Substitutions in a minibinder against a Campylobacterales response regulatory protein

The target is a response regulatory domain-containing protein from Campylobacterales, and the sequence used here may be a single domain of it. The site is mostly helical, with leucine, isoleucine and tyrosine side chains lying among charged ones. The binder is a 63-residue minibinder that meets it with two helices. Nothing here is measured experimentally; structures and binding effects alike are computational predictions.

Target sequence: MSTNAKWNVLYIVEDKSLLDSNTPIFDQMFHKVDKVLGTNEALKYIDSNQYDMVISDISVEPLEGIILLKEIKEKKPDQTIFALVTEQDSDKLYLIANLGIHAFELSPSDFDLALEQIANFDPYAQEEE

Starting binder sequence: QKEREKEKRKRIKLRLHRELLQDLQQQAIEIYRRFGPRGYRIIKKIRPAIPLVQRGIKRVLAQ

This is the structural model for those sequences.
Amino acid sequence: MSTNAKWNVLYIVEDKSLLDSNTPIFDQMFHKVDKVLGTNEALKYIDSNQYDMVISDISVEPLEGIILLKEIKEKKPDQTIFALVTEQDSDKLYLIANLGIHAFELSPSDFDLALEQIANFDPYAQEEE
Amino acid sequence: QKEREKEKRKRIKLRLHRELLQDLQQQAIEIYRRFGPRGYRIIKKIRPAIPLVQRGIKRVLAQ
Repeated sequence: MSTNAKWNVLYIVEDKSLLDSNTPIFDQMFHKVDKVLGTNEALKYIDSNQYDMVISDISVEPLEGIILLKEIKEKKPDQTIFALVTEQDSDKLYLIANLGIHAFELSPSDFDLALEQIANFDPYAQEEE
Repeated sequence: QKEREKEKRKRIKLRLHRELLQDLQQQAIEIYRRFGPRGYRIIKKIRPAIPLVQRGIKRVLAQ
């Protein structure tokens, strides 16, 4: 039974084992989840579909992940994007600081909580000054 | 067609990496202009990102 499944999501990850293990919780938290491995597949989905949110796990290949998100933001400046990073990658947060991307720093035990917070985010809320 | 698309993707990747590197370098220059020699202490916190992006450029060129 889905109580918070509102948003259509593109979930981007570089590791198939990680994608497979996280598929159930993504399907529980969101209305429709397209799941992709890697940059080229992500761009095809972005070009062909509209998503309320893009959730990208860049922990495996942080630079390649950041470059992909930069391209997505270039194509769709208003796209809500969440980057999932590990605590070990906190120095790489500087690379995404000016891209207009939300970063969630994860410990291994916080993944479900992070997704719950993302699922409750309103991607269309008016930005306050 | 496939080879032409691969070369187009490579060119886009290179541009994005170079823009990211240029942004990092410009921010370092601006920090130095604002804070003088003390700015080098601040710039050292972004130090790993520059060679990381430079290695990324080499990786794309090797494809």

The starting design is the first lead. On binder helix 1, L16 and H17 gather around target I67, L20 and L24 rest on target L95, and R9, R15 and E19 form salt bridges. On helix 2, I46 meets target Y94, A49 meets target L95, and L52 meets target L63 and K92.

If E19Y/L20N is applied to the binder, predicted binding goes down sharply. In the current lead, E19 on helix 1 pairs with target K70, though it sits near the like-charged target E74, and L20 lies against target L95. The variant has no reliable pose. Losing a salt bridge and putting an amide against a leucine could both be costly, but their effects cannot be separated.

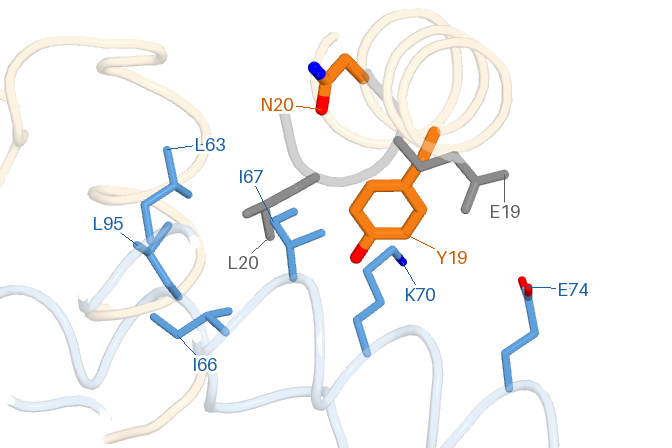
E19Y/L20N overlaid on the earlier pose near target K70, E74 and L95, with old side chains gray, new ones orange and target residues blue. Each close-up shows one of several predicted models, with close polar atoms joined by dashes; the description keeps to bonds found in a majority of the models.

In the next variant, K6R/H17A renders the binder less sticky toward the target in the prediction. Both positions are on helix 1, where K6 makes no lasting contact and H17 rests on target L63 and I67. The new pose is uncertain. Removing the histidine ring from that nonpolar surface is a plausible cause, though it is not tested alone.

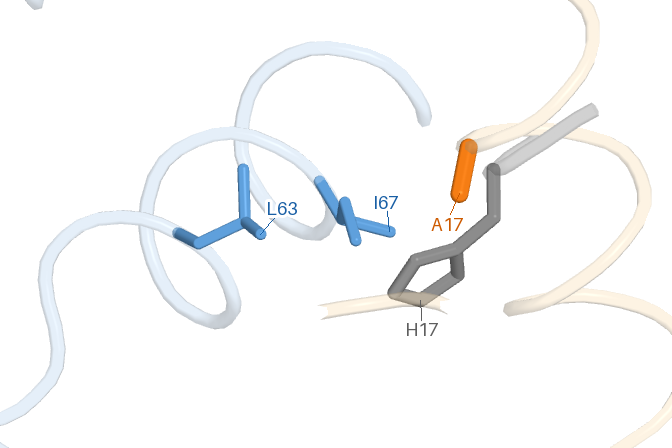
H17A beside target L63 and I67.

Think of G56M as a large downgrade to predicted binding. G56 on binder helix 2 only grazes target L63, and with methionine there the binder cannot be placed with confidence. Glycine may allow a close approach that a long side chain obstructs.

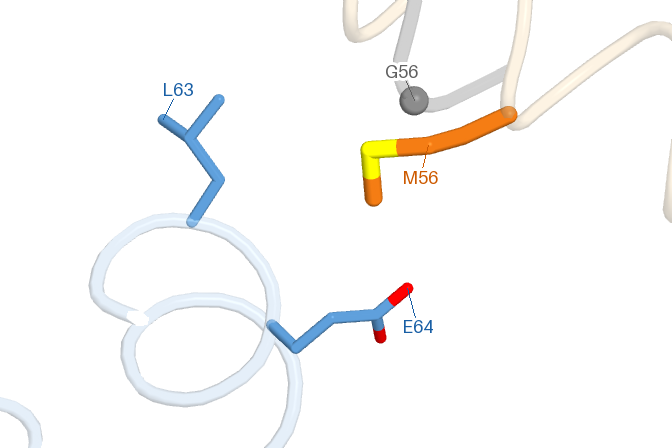
G56M beside target L63 and E64.

The L24R change badly hurts modelled binding. L24 on binder helix 1 sits against target L95, and the arginine variant finds no convincing pose. The likely problem is a charged group, which needs water or a polar partner, replacing a contact between leucines.

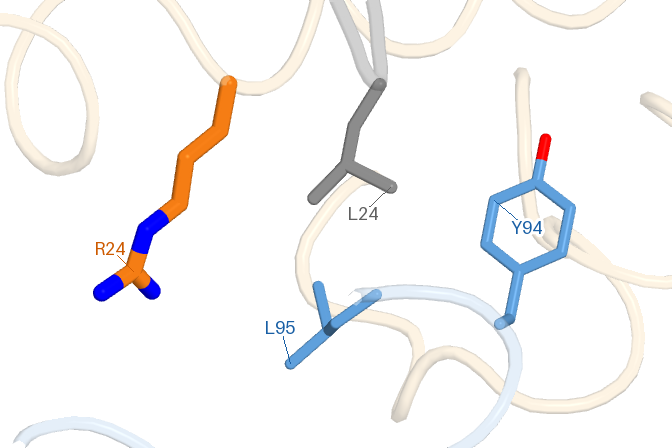
L24R overlaid on the earlier pose near target Y94 and L95.

If L20M is applied, predicted binding goes up. Leucine at this helix 1 position reaches target L95, whereas methionine touches both L95 and I67. On binder helix 2, P48 gains contact with target D91, and V53 with target L95. The longer, flexible side chain seems to bridge the hydrophobic surface in a way the short, polar asparagine tried earlier would not. This variant becomes the current lead.

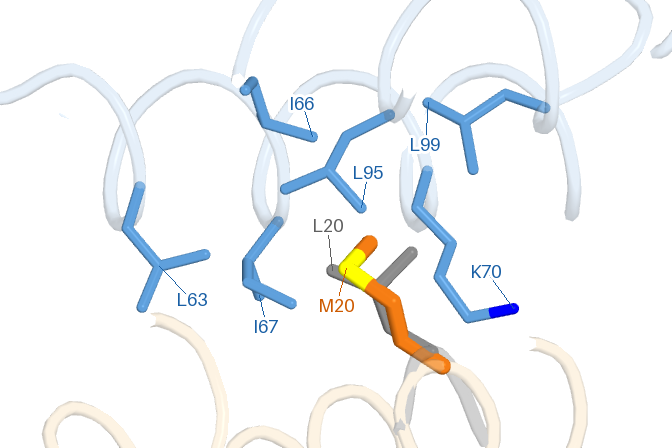
L20M among target L63, I66, I67, K70, L95 and L99.

On this background, I46V/V53P is predicted to render the binder far less sticky. In helix 2 of the current lead, I46 leans on target Y94 and V53 on target L95; the variant gives no dependable pose. Valine shortens the reach toward the tyrosine, and proline removes a helical backbone hydrogen bond, so either could contribute.

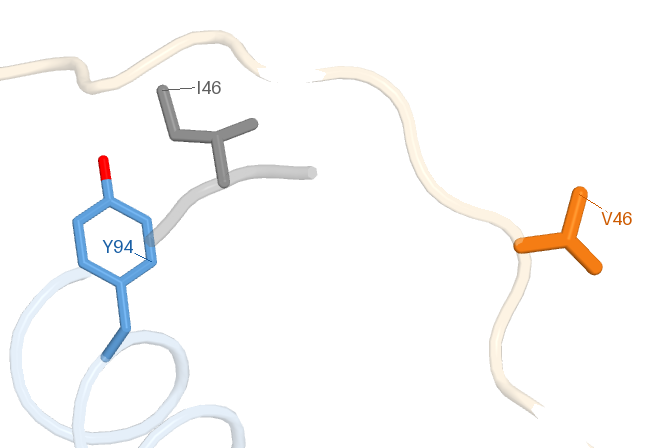
I46V overlaid on the earlier pose near target Y94.

Think of L24R/I50M as a major downgrade to computed binding. Binder L24 now contacts target Y94 as well as L95, while I50 on helix 2 has no consistent partner. No trustworthy pose emerges. L24R was already damaging alone, so it may well suffice here, leaving the effect of I50M unknown.

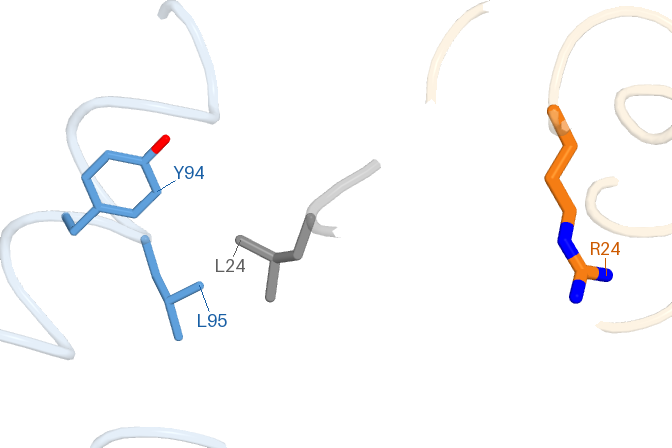
L24R set onto the earlier pose beside target Y94 and L95.

The R9F/M20Y change greatly hurts predicted binding. On helix 1, it removes the charge that pairs with target E71 and replaces the methionine spanning target I67 and L95. The resulting placement is unreliable. A rigid tyrosine ring may fit poorly where a flexible chain fits well, but the lost salt bridge could also matter.

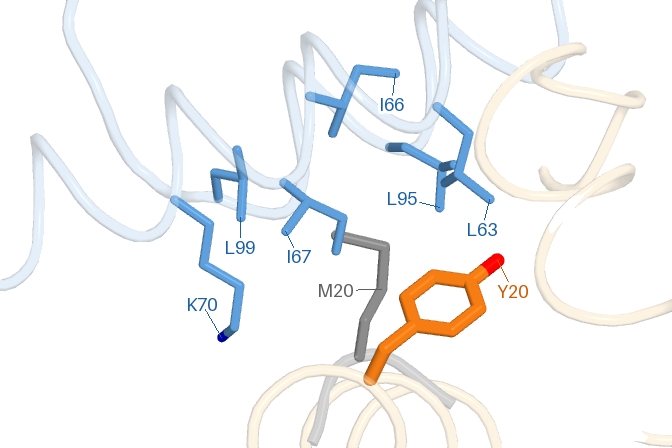
M20Y overlaid on the earlier pose among target I66, I67, L95 and L99.

If L16F is applied, binding is expected to drop steeply. L16 on binder helix 1 nestles against target I67, K70 and E71, and phenylalanine leaves no credible pose. Lysine and glutamate have nonpolar stems that a leucine can lie along, and the space between them may be too tight for a ring.

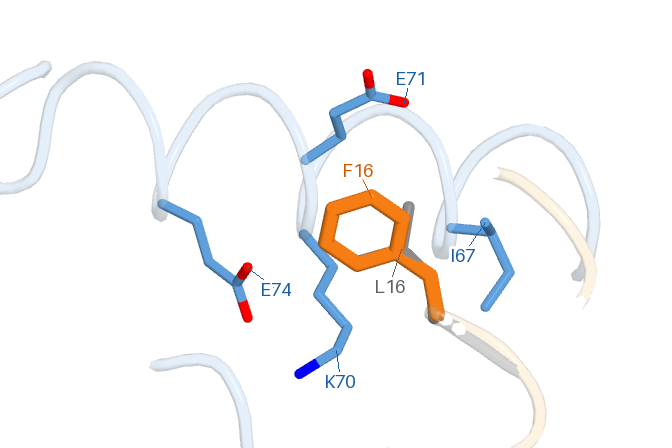
L16F beside target I67, K70, E71 and E74.

In the model, L16M/I46K renders the binder much less sticky. The substitutions alter the helix 1 contact with target I67, K70 and E71 and the helix 2 contact with target Y94, and the pose is unresolved. Methionine may lack the shape of leucine, while lysine brings charge to a nonpolar contact. Neither can be blamed individually.

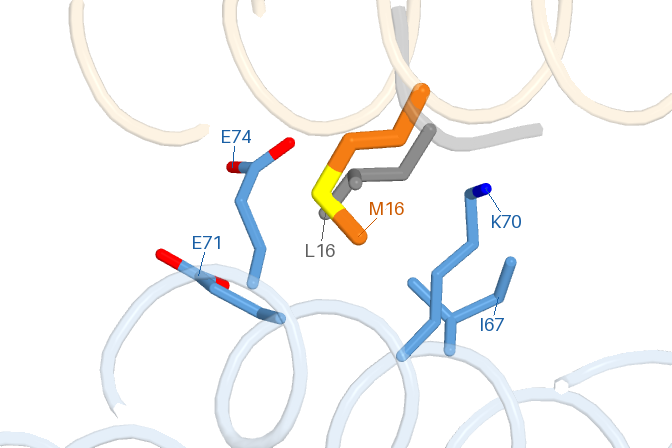
L16M overlaid on the earlier pose near target I67, K70, E71 and E74.

Think of K6R/P48R as an upgrade to predicted binding. Position 6 on helix 1 has no steady target contact before or after, and R48 on helix 2 touches target D91 as the proline did. Arginine may favor the helix and complement the acidic aspartate, but no salt bridge appears, and the contacts do not explain the gain. Both substitutions join L20M in the current lead.

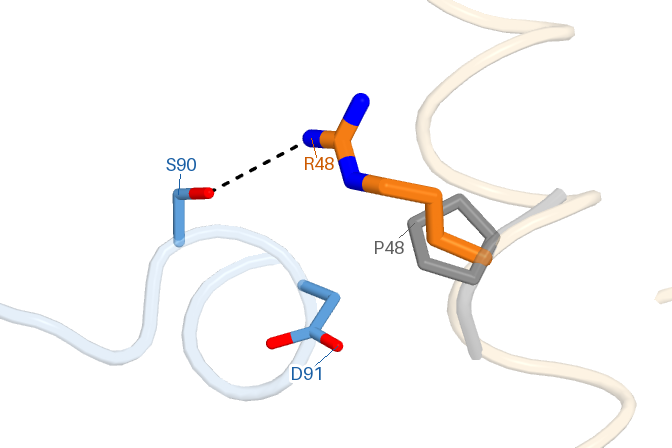
P48R beside target S90 and D91.

The I42F/A49F change severely hurts computed binding. On binder helix 2, I42 lies against target Y94 and A49 against target L95. With both enlarged, no firm pose is found. An alanine that already touches the target probably leaves little room for a ring, although crowding at position 42 is also possible.

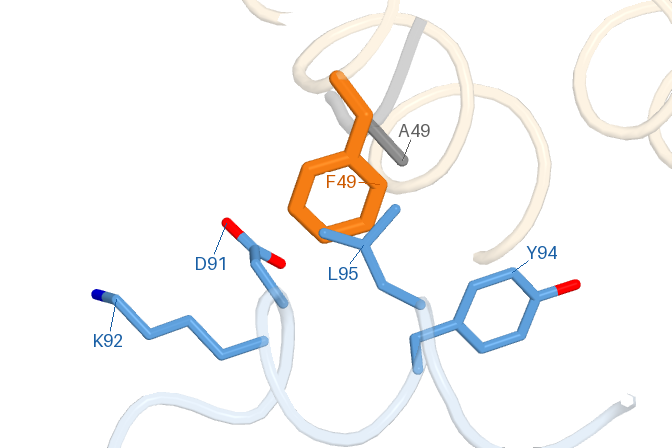
A49F among target D91, K92, Y94 and L95.

If L16Q/L52N is applied, modelled binding falls a long way. In the current lead, L16 on helix 1 fits against target I67, K70 and E71, while L52 on helix 2 just brushes target L63, D91 and K92. The variant cannot be positioned reliably. Polar amides probably replace these leucines poorly, and the results so far are consistent with position 16 needing both leucine's shape and its nonpolar character.

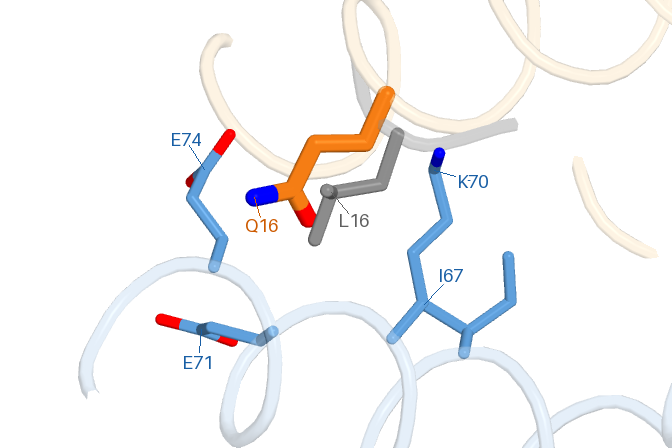
L16Q overlaid on the earlier pose near target I67, K70, E71 and E74.

Here, R9Y/I42L renders the binder far less sticky by prediction. R9 on helix 1 pairs with target E71 and I42 on helix 2 touches target Y94; the new contacts are too uncertain to read. Tyrosine cannot supply the positive charge, and leucine branches differently from isoleucine, so either may be responsible.

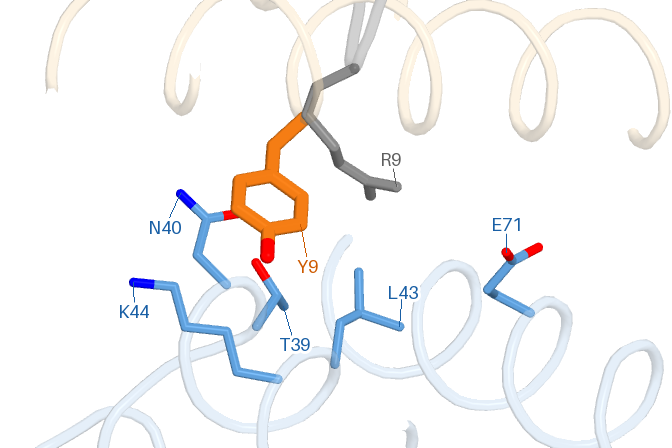
R9Y near target T39, N40, L43, K44 and E71.

Think of R9K/Q27L as a large downgrade to expected binding. Both are on helix 1. K9 keeps the charge but loses the salt bridge to target E71. Q27 hydrogen-bonds to target Y94 and N98, whereas L27 merely rests on Y94. Binder L24 also loses target Y94, while binder E19 gains packing and D23 a salt bridge with target K70. These gains apparently fail to make up for the lost contacts, suggesting that arginine's reach, glutamine's amide or both matter.

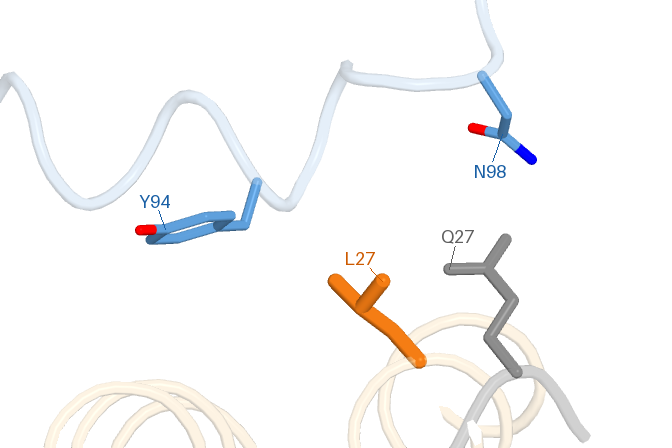
Q27L beside target Y94 and N98.

The K2P/R47Q change helps predicted binding. Neither position 2, at the start of helix 1, nor position 47 on helix 2 holds a target contact before or after. Elsewhere, binder K13 gains a salt bridge with target E64, K45 meets target Y94, and L52 settles onto target L63. The effect appears indirect, perhaps a small shift of the helices, and cannot be assigned to either substitution. Both are kept.

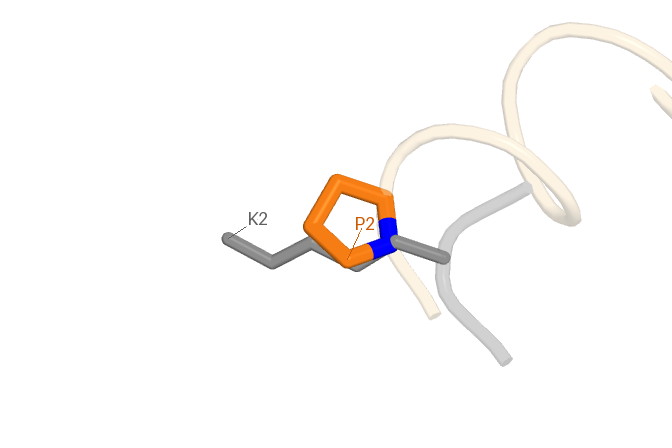
K2P, with no target residue close enough to be drawn.

The best design overall is K2P/K6R/L20M/R47Q/P48R. It is predicted to bind far better than the start, with a confidently modelled interface.

Final binder sequence: QPEREREKRKRIKLRLHREMLQDLQQQAIEIYRRFGPRGYRIIKKIQRAIPLVQRGIKRVLAQ

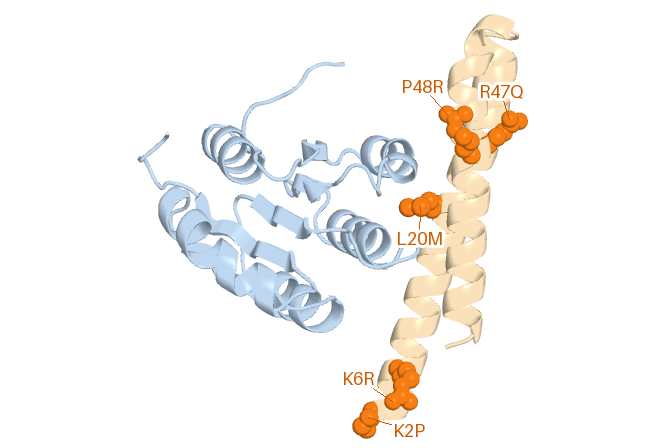
The final complex, with the target pale blue, the binder pale orange and side chains that differ from the start as orange spheres.

The predictions favor a binder that covers target L63, I67, Y94 and L95 with closely fitted nonpolar side chains. On helix 1, that means leucine at 16 and 24 and methionine at 20, which in the final design reaches target I67, L95 and L99, with binder H17 alongside. On helix 2, it means keeping I46, L52 and V53, a small residue at 49 and glycine at 56. The evidence is clearest at binder positions 16, 20, 24 and 56, each of which was changed alone.

Around this core, the favored design has matched polar partners: binder R9, K13 and R15 with target E71, E64 and E74 respectively, binder E19 with target K70, and binder Q27 with target Y94 and N98. The predictions argue against charge at binder position 24, a ring at 16 and bulk at 56. Less directly, from paired substitutions, they discourage amides in place of interface leucines, rings at 20, 42 or 49, proline at 53, and giving up R9 or Q27.